A nanobody against PSR1, swap by swap

The starting design is a 123-residue nanobody that sits against the helices and C-terminal end of PSR1, an RxLR effector protein from Phytophthora sojae.

Target: TKPSTEATAVSKRLLRFVEAADEEERRIDFSPEKLRKMLGDETYRLKKFGKWDSDGHTFDGLKHYLLLSDSSMVKLRNMYKAWLEQ

Starting design: EVQLLESGGGEVQPGGSLRLSCAASGFLFEYYAMSWYRQAPGKQREWVSTIKRKGITEYAESVKGRFTISRDNAKNTLYLQMSSLRAEDTAVYYCATELPTLAPFGVVTETYWGQGTLVTVKP

The predicted pose of the binder on its target:
Amino acid sequence: TKPSTEATAVSKRLLRFVEAADEEERRIDFSPEKLRKMLGDETYRLKKFGKWDSDGHTFDGLKHYLLLSDSSMVKLRNMYKAWLEQ
Amino acid sequence: EVQLLESGGGEVQPGGSLRLSCAASGFLFEYYAMSWYRQAPGKQREWVSTIKRKGITEYAESVKGRFTISRDNAKNTLYLQMSSLRAEDTAVYYCATELPTLAPFGVVTETYWGQGTLVTVKP
């Protein structure tokens, strides 16, 4: 027996709402000022990388905190990966 | 500018010991891995040992048990304690670091080398 069309449509609407909210929250992980410092200030960046490492963040796990459609955030994630090998 | 300056090389009899040092400047030393390489006459430069920022050490098979790499972050200095030296250890020893940098198209790693210090183990 199939679920009703109305129940299915409500579930799909709720899912889209949740996904949109999650995406919006991930896109605001960095203020523009903090992102600028991460890209341009090596001391600041390395201290933040140290904090990320001590908090247990992995290369894969950072996808939950960074907007990977943003090339600057991709660069920082890749920089973190290279630094973890240090 | 990144500078690496090795010292401590010299002549030694087989079975002897030497301690090499590398003074580093121009980068945030404590945040990066440091390595020793060596190059014997007529041969390619080969990796000897690496110490990572957290102190994990790695060694080429040919030197395990005889060489010890260490670092002093307060002095920005890398060390290589060499023991049980053999004729095949004769080489110029180089301090090196590979520094990741941000570039327009991604992350690139640049390798910096010191001038080298000569270690001669007499036959």
């Amino acid at each position: 027996t199939k679920p009703s069309t109305e129940a299915t449509a409500v579930s799909k609407r709720l899912l889209r709402f949740v996904e949109a909210a999650d995406e919006e929250e991930r896109r605001i992980d960095f203020s523009p000022e903090k992102l600028r410092k991460m890209l341009g200030d090596e001391t600041y960046r390395l201290k933040k990388f140290g904090k990320w490492d001590s908090d247990g963040h992995t290369f894969d796990g950072l996808k939950h905190y960074l907007l990977l459609s943003d090339s600057s955030m991709v660069k920082l994630r890749n920089m973190y990966k290279a630094w973890l090998e240090q | 500018e990144v500078q690496l300056l090795e010292s401590g090389g010299g002549e030694v009899q087989p079975g002897g010991s030497l301690r090499l040092s590398c003074a580093a400047s121009g980068f945030l030393f404590e945040y990066y891995a440091m390595s020793w390489y060596r190059q014997a006459p007529g041969k390619q430069r080969e990796w000897v040992s690496t110490i990572k920022r957290k102190g994990i050490t790695e060694y080429a098979e040919s030197v395990k048990g005889r060489f010890t790499i260490s670092r002093d972050n307060a002095k920005n200095t890398l060390y290589l304690q060499m023991s049980s030296l053999r004729a095949e250890d004769t080489a110029v020893y180089y301090c090196a670091t590979e520094l990741p940098t941000l570039a327009p198209f991604g992350v690139v790693t640049e390798t910096y080398w010191g001038q080298g210090t000569l270690v001669t183990v007499k036959p």

Every structure and binding outcome here is computed, not measured. Numbering is sequential along each chain and follows no antibody scheme.

In the binder's CDR1 loop, Leu28, Tyr31 and Tyr32 gather around target Leu46. In CDR2, Arg53 and Lys54 form salt bridges with target Asp53. In CDR3, Pro100, Leu102 and Val107 surround target Met79. All three loops reach the target's terminal Gln86.

Do the swaps E30S and E98K help or harm binding?

Prediction: They help, and this mutant becomes the working design. Binder position 30 has no lasting contact either way, and position 98 keeps its backbone hydrogen bond to target Gln86 despite the charge reversal. The contacts leave the gain unexplained.

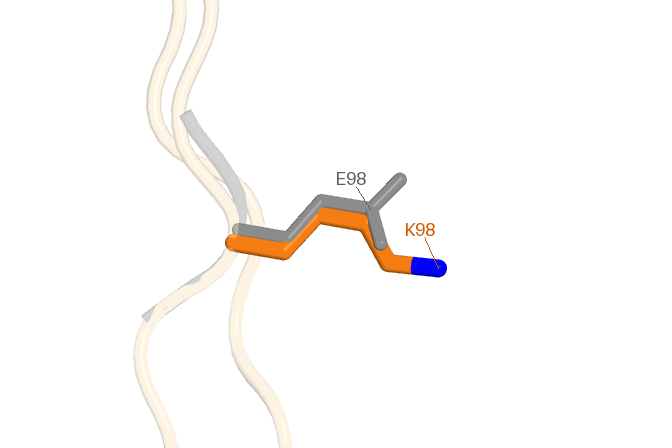
The E98K swap, with the old side chain gray and the new one orange; target residues, where drawn in close-ups, are blue. Each close-up shows one of several predicted models, with close polar atoms joined by dashes; the text counts only contacts that most of the models share.

Is binding worse or better with S30R, K98E and E110K?

Prediction: Worse, so the working design stands. Binder positions 30 and 110 stay clear of the target, and the backbone bond from position 98 to target Gln86 persists. The rearranged charges may matter, but no contact shows how.

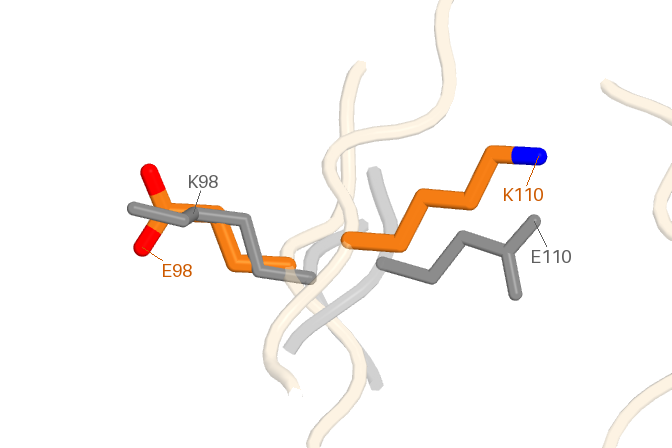
The K98E and E110K swaps.

Does a mutant with R53H, K54H and V107W outperform the working design?

Prediction: No, it falls far short and is dropped. Binder Arg53 and Lys54 normally pair with target Asp53, while Val107 rests on target Asn78 and Met79. Shorter, mostly neutral histidines would probably forfeit the salt bridges, and tryptophan may crowd the helix. The mutant cannot be placed reliably, so both ideas are inferences.

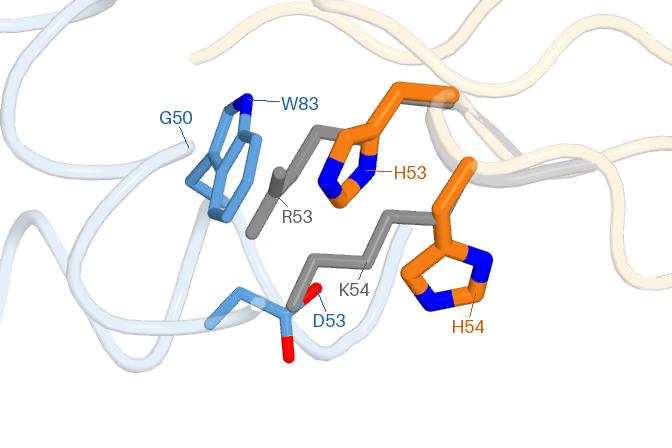
R53H and K54H near target Gly50, Asp53 and Trp83, with the old binder overlaid on the new pose.

Would you expect L102W, A103D and V107W to help the binder engage?

Prediction: No, they should hinder it severely, and none is kept. In the working design, Leu102 nestles among target Leu39, Arg45, Lys75 and Met79, and the binder's Ala103 backbone bonds to that lysine. No trustworthy arrangement emerges for the mutant. Two tryptophans may be too bulky around target Met79, though the aspartate could also contribute.

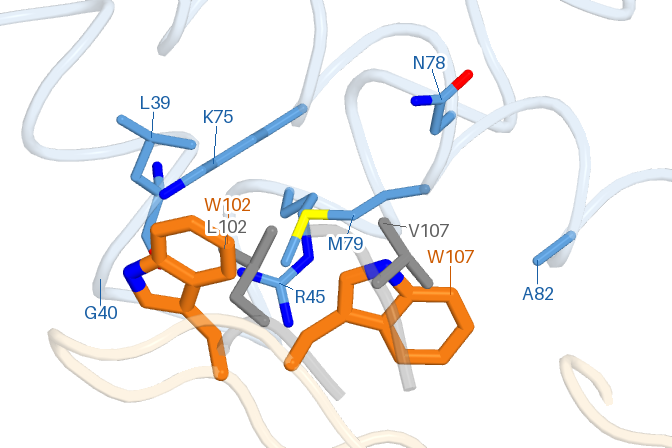
L102W and V107W with target Leu39, Gly40, Arg45, Lys75, Asn78, Met79 and Ala82.

Would the binder bind better or worse after Y31A, R53V and T101M?

Prediction: Far worse, and the swaps are discarded. Binder Tyr31 ordinarily covers target Leu46, Arg53 engages target Asp53, Trp83 and Gln86, and Thr101 grazes target Met79. The new placement is uncertain, but losing both a ring and a long cationic side chain plausibly removes important support.

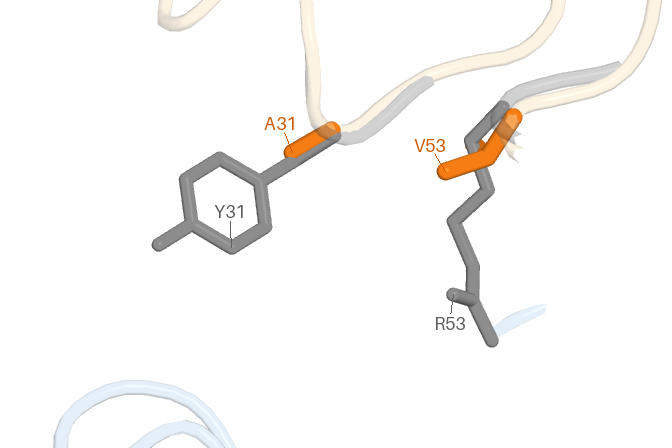
R53V and Y31A, with the old binder overlaid on the new pose.

Do Y32Q, K98G and P100I make the binder less effective?

Prediction: No, more effective, and all three enter the working design. Binder Ile100 keeps proline's contacts with target Met79 and Ala82 and adds Trp83 and Gln86. Binder Tyr31 also gains packing against target Lys47 and Trp83. Meanwhile, position 32 loses its hydrogen bond to target Glu42, and position 98 its bond to target Gln86. Broader nonpolar contact may outweigh these losses, although no swap can be credited alone.

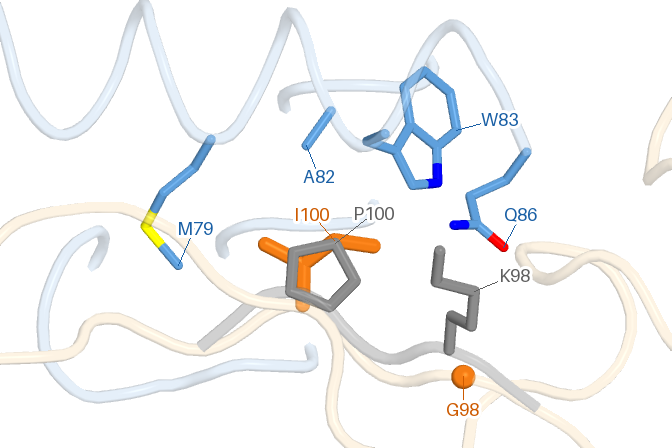
P100I and K98G with target Met79, Ala82, Trp83 and Gln86.

Do G98K and F105G help or harm binding?

Prediction: They harm it slightly, so the working design holds. Binder position 98 only brushes target Gln86 either way, and position 105 has no stable partner. Binder Val107 gains contact with target Lys75, which does not explain the dip.

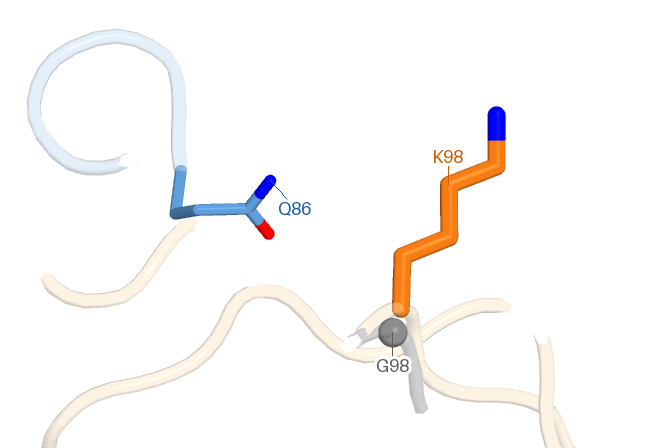
G98K beside target Gln86.

Is binding worse or better with Q32Y, K52H and T101I?

Prediction: Worse, and the mutant is set aside. Binder Tyr32 regains its hydrogen bond to target Glu42, and His52 bonds to the target backbone at Glu85 and Gln86. However, binder position 101 loses its light touch on target Met79, and the framework meets target Lys2, bringing binder Lys64 near a like charge. Repulsion might offset the added bonds.

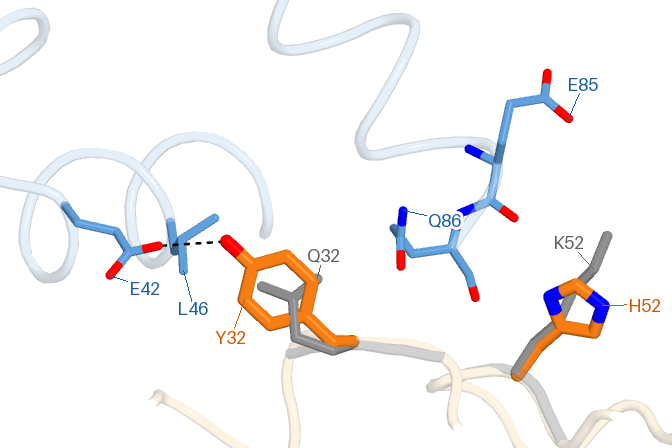
Q32Y and K52H near target Glu42, Leu46, Glu85 and Gln86, with the old binder overlaid on the new pose.

Does a mutant with G98K, V107M and T109Y outperform the working design?

Prediction: No, it underperforms and is dropped. Binder Met107 extends to target Ala82, Tyr109 skims target Ala82, Glu85 and Gln86, and Lys98 adds no contact. Elsewhere, binder Tyr31 leaves target Lys47, and Ala33 loses its backbone bond to target Gln86. Those losses may outweigh the gains.

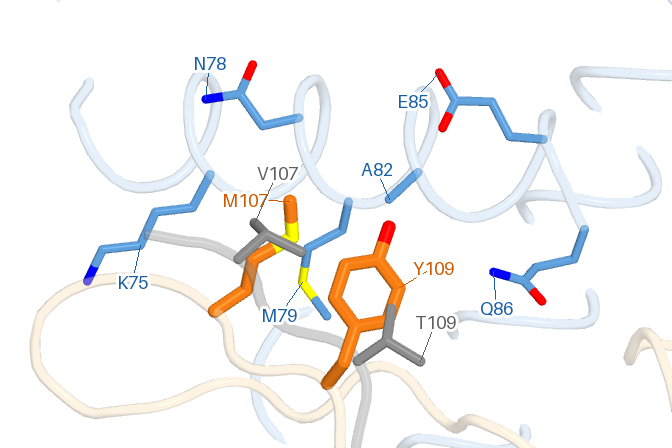
V107M and T109Y with target Lys75, Asn78, Met79, Ala82, Glu85 and Gln86.

Would you expect Q32F, V107M and T109Y to aid engagement?

Prediction: No, engagement seems unaffected, and nothing is carried forward. Binder Phe32 lies against target Leu46 and Gln86, which glutamine only grazes, and Met107 again reaches target Ala82. Binder Tyr109 makes little contact, while Ile100 leaves target Met79 and Ala33 loses its bond to target Gln86. The changes may cancel out.

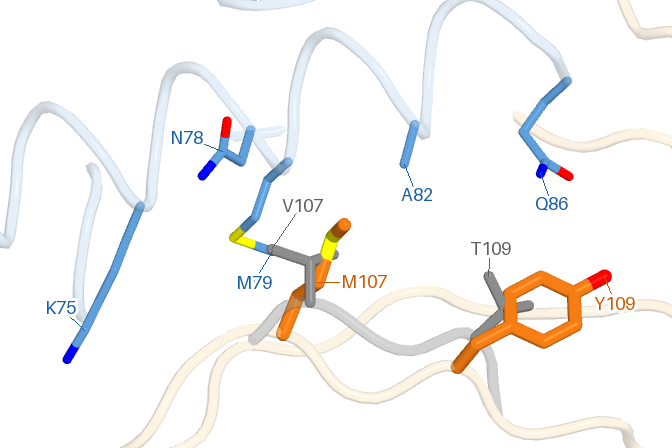
V107M and T109Y with target Lys75, Asn78, Met79, Ala82 and Gln86.

Would the binder bind better or worse after Q32F and T111Y?

Prediction: Neither, it should be similar, so the working design stays. Binder Phe32 again covers target Leu46 and Gln86. Binder position 111, previously free, bonds to the target backbone at Pro3 and Ser4, while Tyr31 loses target Lys47. The added contacts bring no evident net benefit.

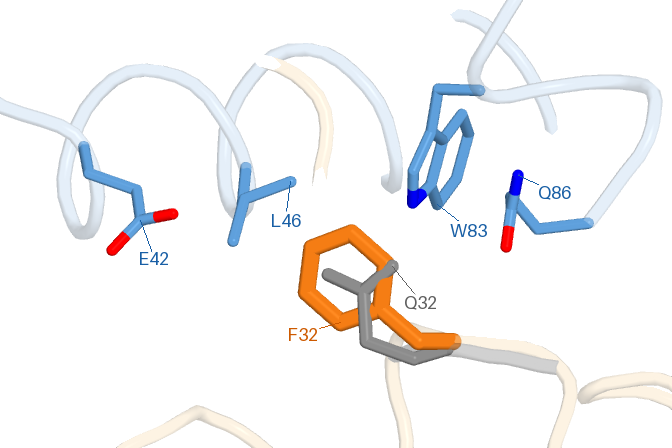
Q32F near target Glu42, Leu46, Trp83 and Gln86, with the old binder overlaid on the new pose.

Do Q32N, G98E and T109V make the binder less effective?

Prediction: Yes, less effective, and they are discarded. Binder positions 32 and 98 still make only glancing contact, and position 109 makes none that lasts. The contacts offer no clear cause.

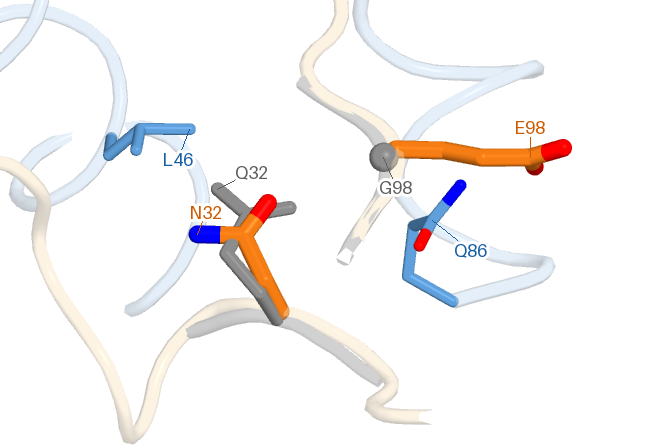
Q32N and G98E with target Leu46 and Gln86.

Do R53W, K54Y and L99N help or harm binding?

Prediction: They harm it greatly, leaving the working design unchanged. Uncharged rings cannot replace the salt bridges to target Asp53. That seems a likelier cause than losing binder Leu99, which merely brushes target Glu42, but the mutant's position is too uncertain to tell.

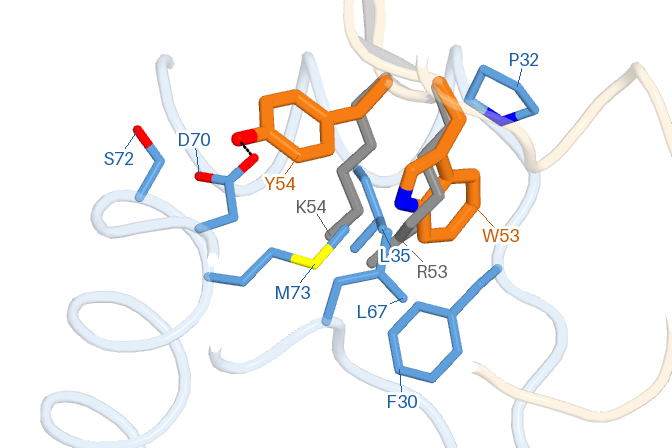
R53W and K54Y with target Phe30, Pro32, Leu35, Leu67, Asp70, Ser72 and Met73, and the old binder overlaid on the new pose.

Is binding worse or better with Q32F, F105G and V107M?

Prediction: Slightly better, and all three are kept. Binder Phe32 settles against target Leu46 and Gln86, and the longer, flexible Met107 spans target Asn78, Met79 and Ala82. Binder position 105 stays free, Ile100 loses target Met79, and Leu102 loses target Lys75. Fuller packing may help, but each swap also appears in mutants that fail to improve, so the gain belongs to the combination.

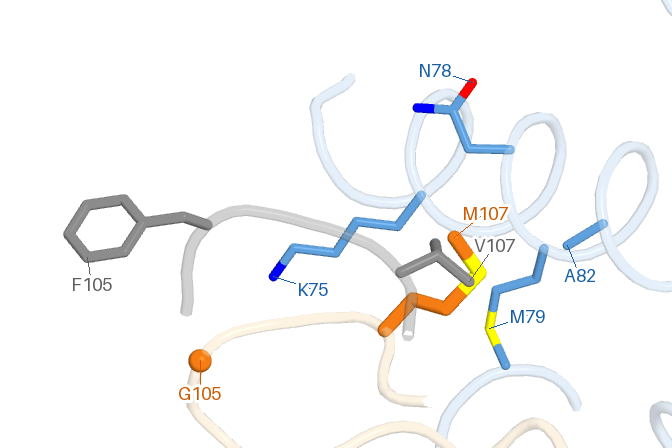
V107M and F105G with target Lys75, Asn78, Met79 and Ala82.

This mutant is the best overall, carrying E30S, Y32F, E98G, P100I, F105G and V107M relative to the start. It is predicted to bind far better than the starting design, with moderate confidence in the modelled interface.

Final design: EVQLLESGGGEVQPGGSLRLSCAASGFLFSYFAMSWYRQAPGKQREWVSTIKRKGITEYAESVKGRFTISRDNAKNTLYLQMSSLRAEDTAVYYCATGLITLAPGGMVTETYWGQGTLVTVKP

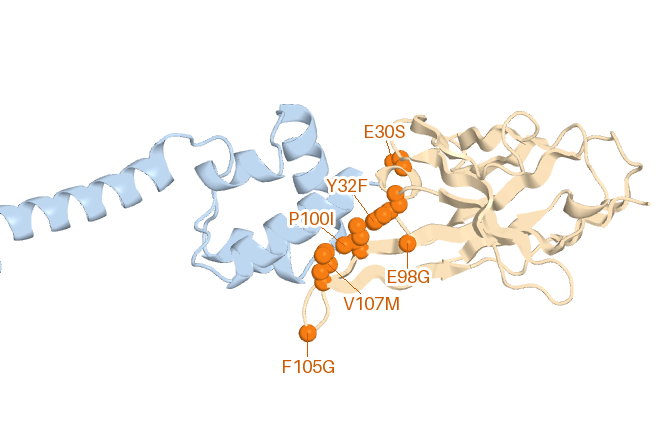
The final complex, with the target pale blue, the binder pale orange and side chains that differ from the start as orange spheres.

Against PSR1, the predictions favor positive side chains at binder positions 53 and 54, facing target Asp53, with nonpolar packing elsewhere. Binder Leu28, Tyr31 and Phe32 cover target Leu46, although glutamine also serves at position 32. Medium-sized hydrophobic side chains at binder positions 100, 102 and 107 suit the patch formed by target Leu39, Met79, Ala82 and Trp83, and the best designs have glycine at binder position 98.

The predictions disfavor removing the CDR2 charges or crowding binder positions 102 and 107 with tryptophan, and they do not reliably reward extra hydrogen bonds. Since every mutant combines swaps, these preferences for individual positions remain inferences.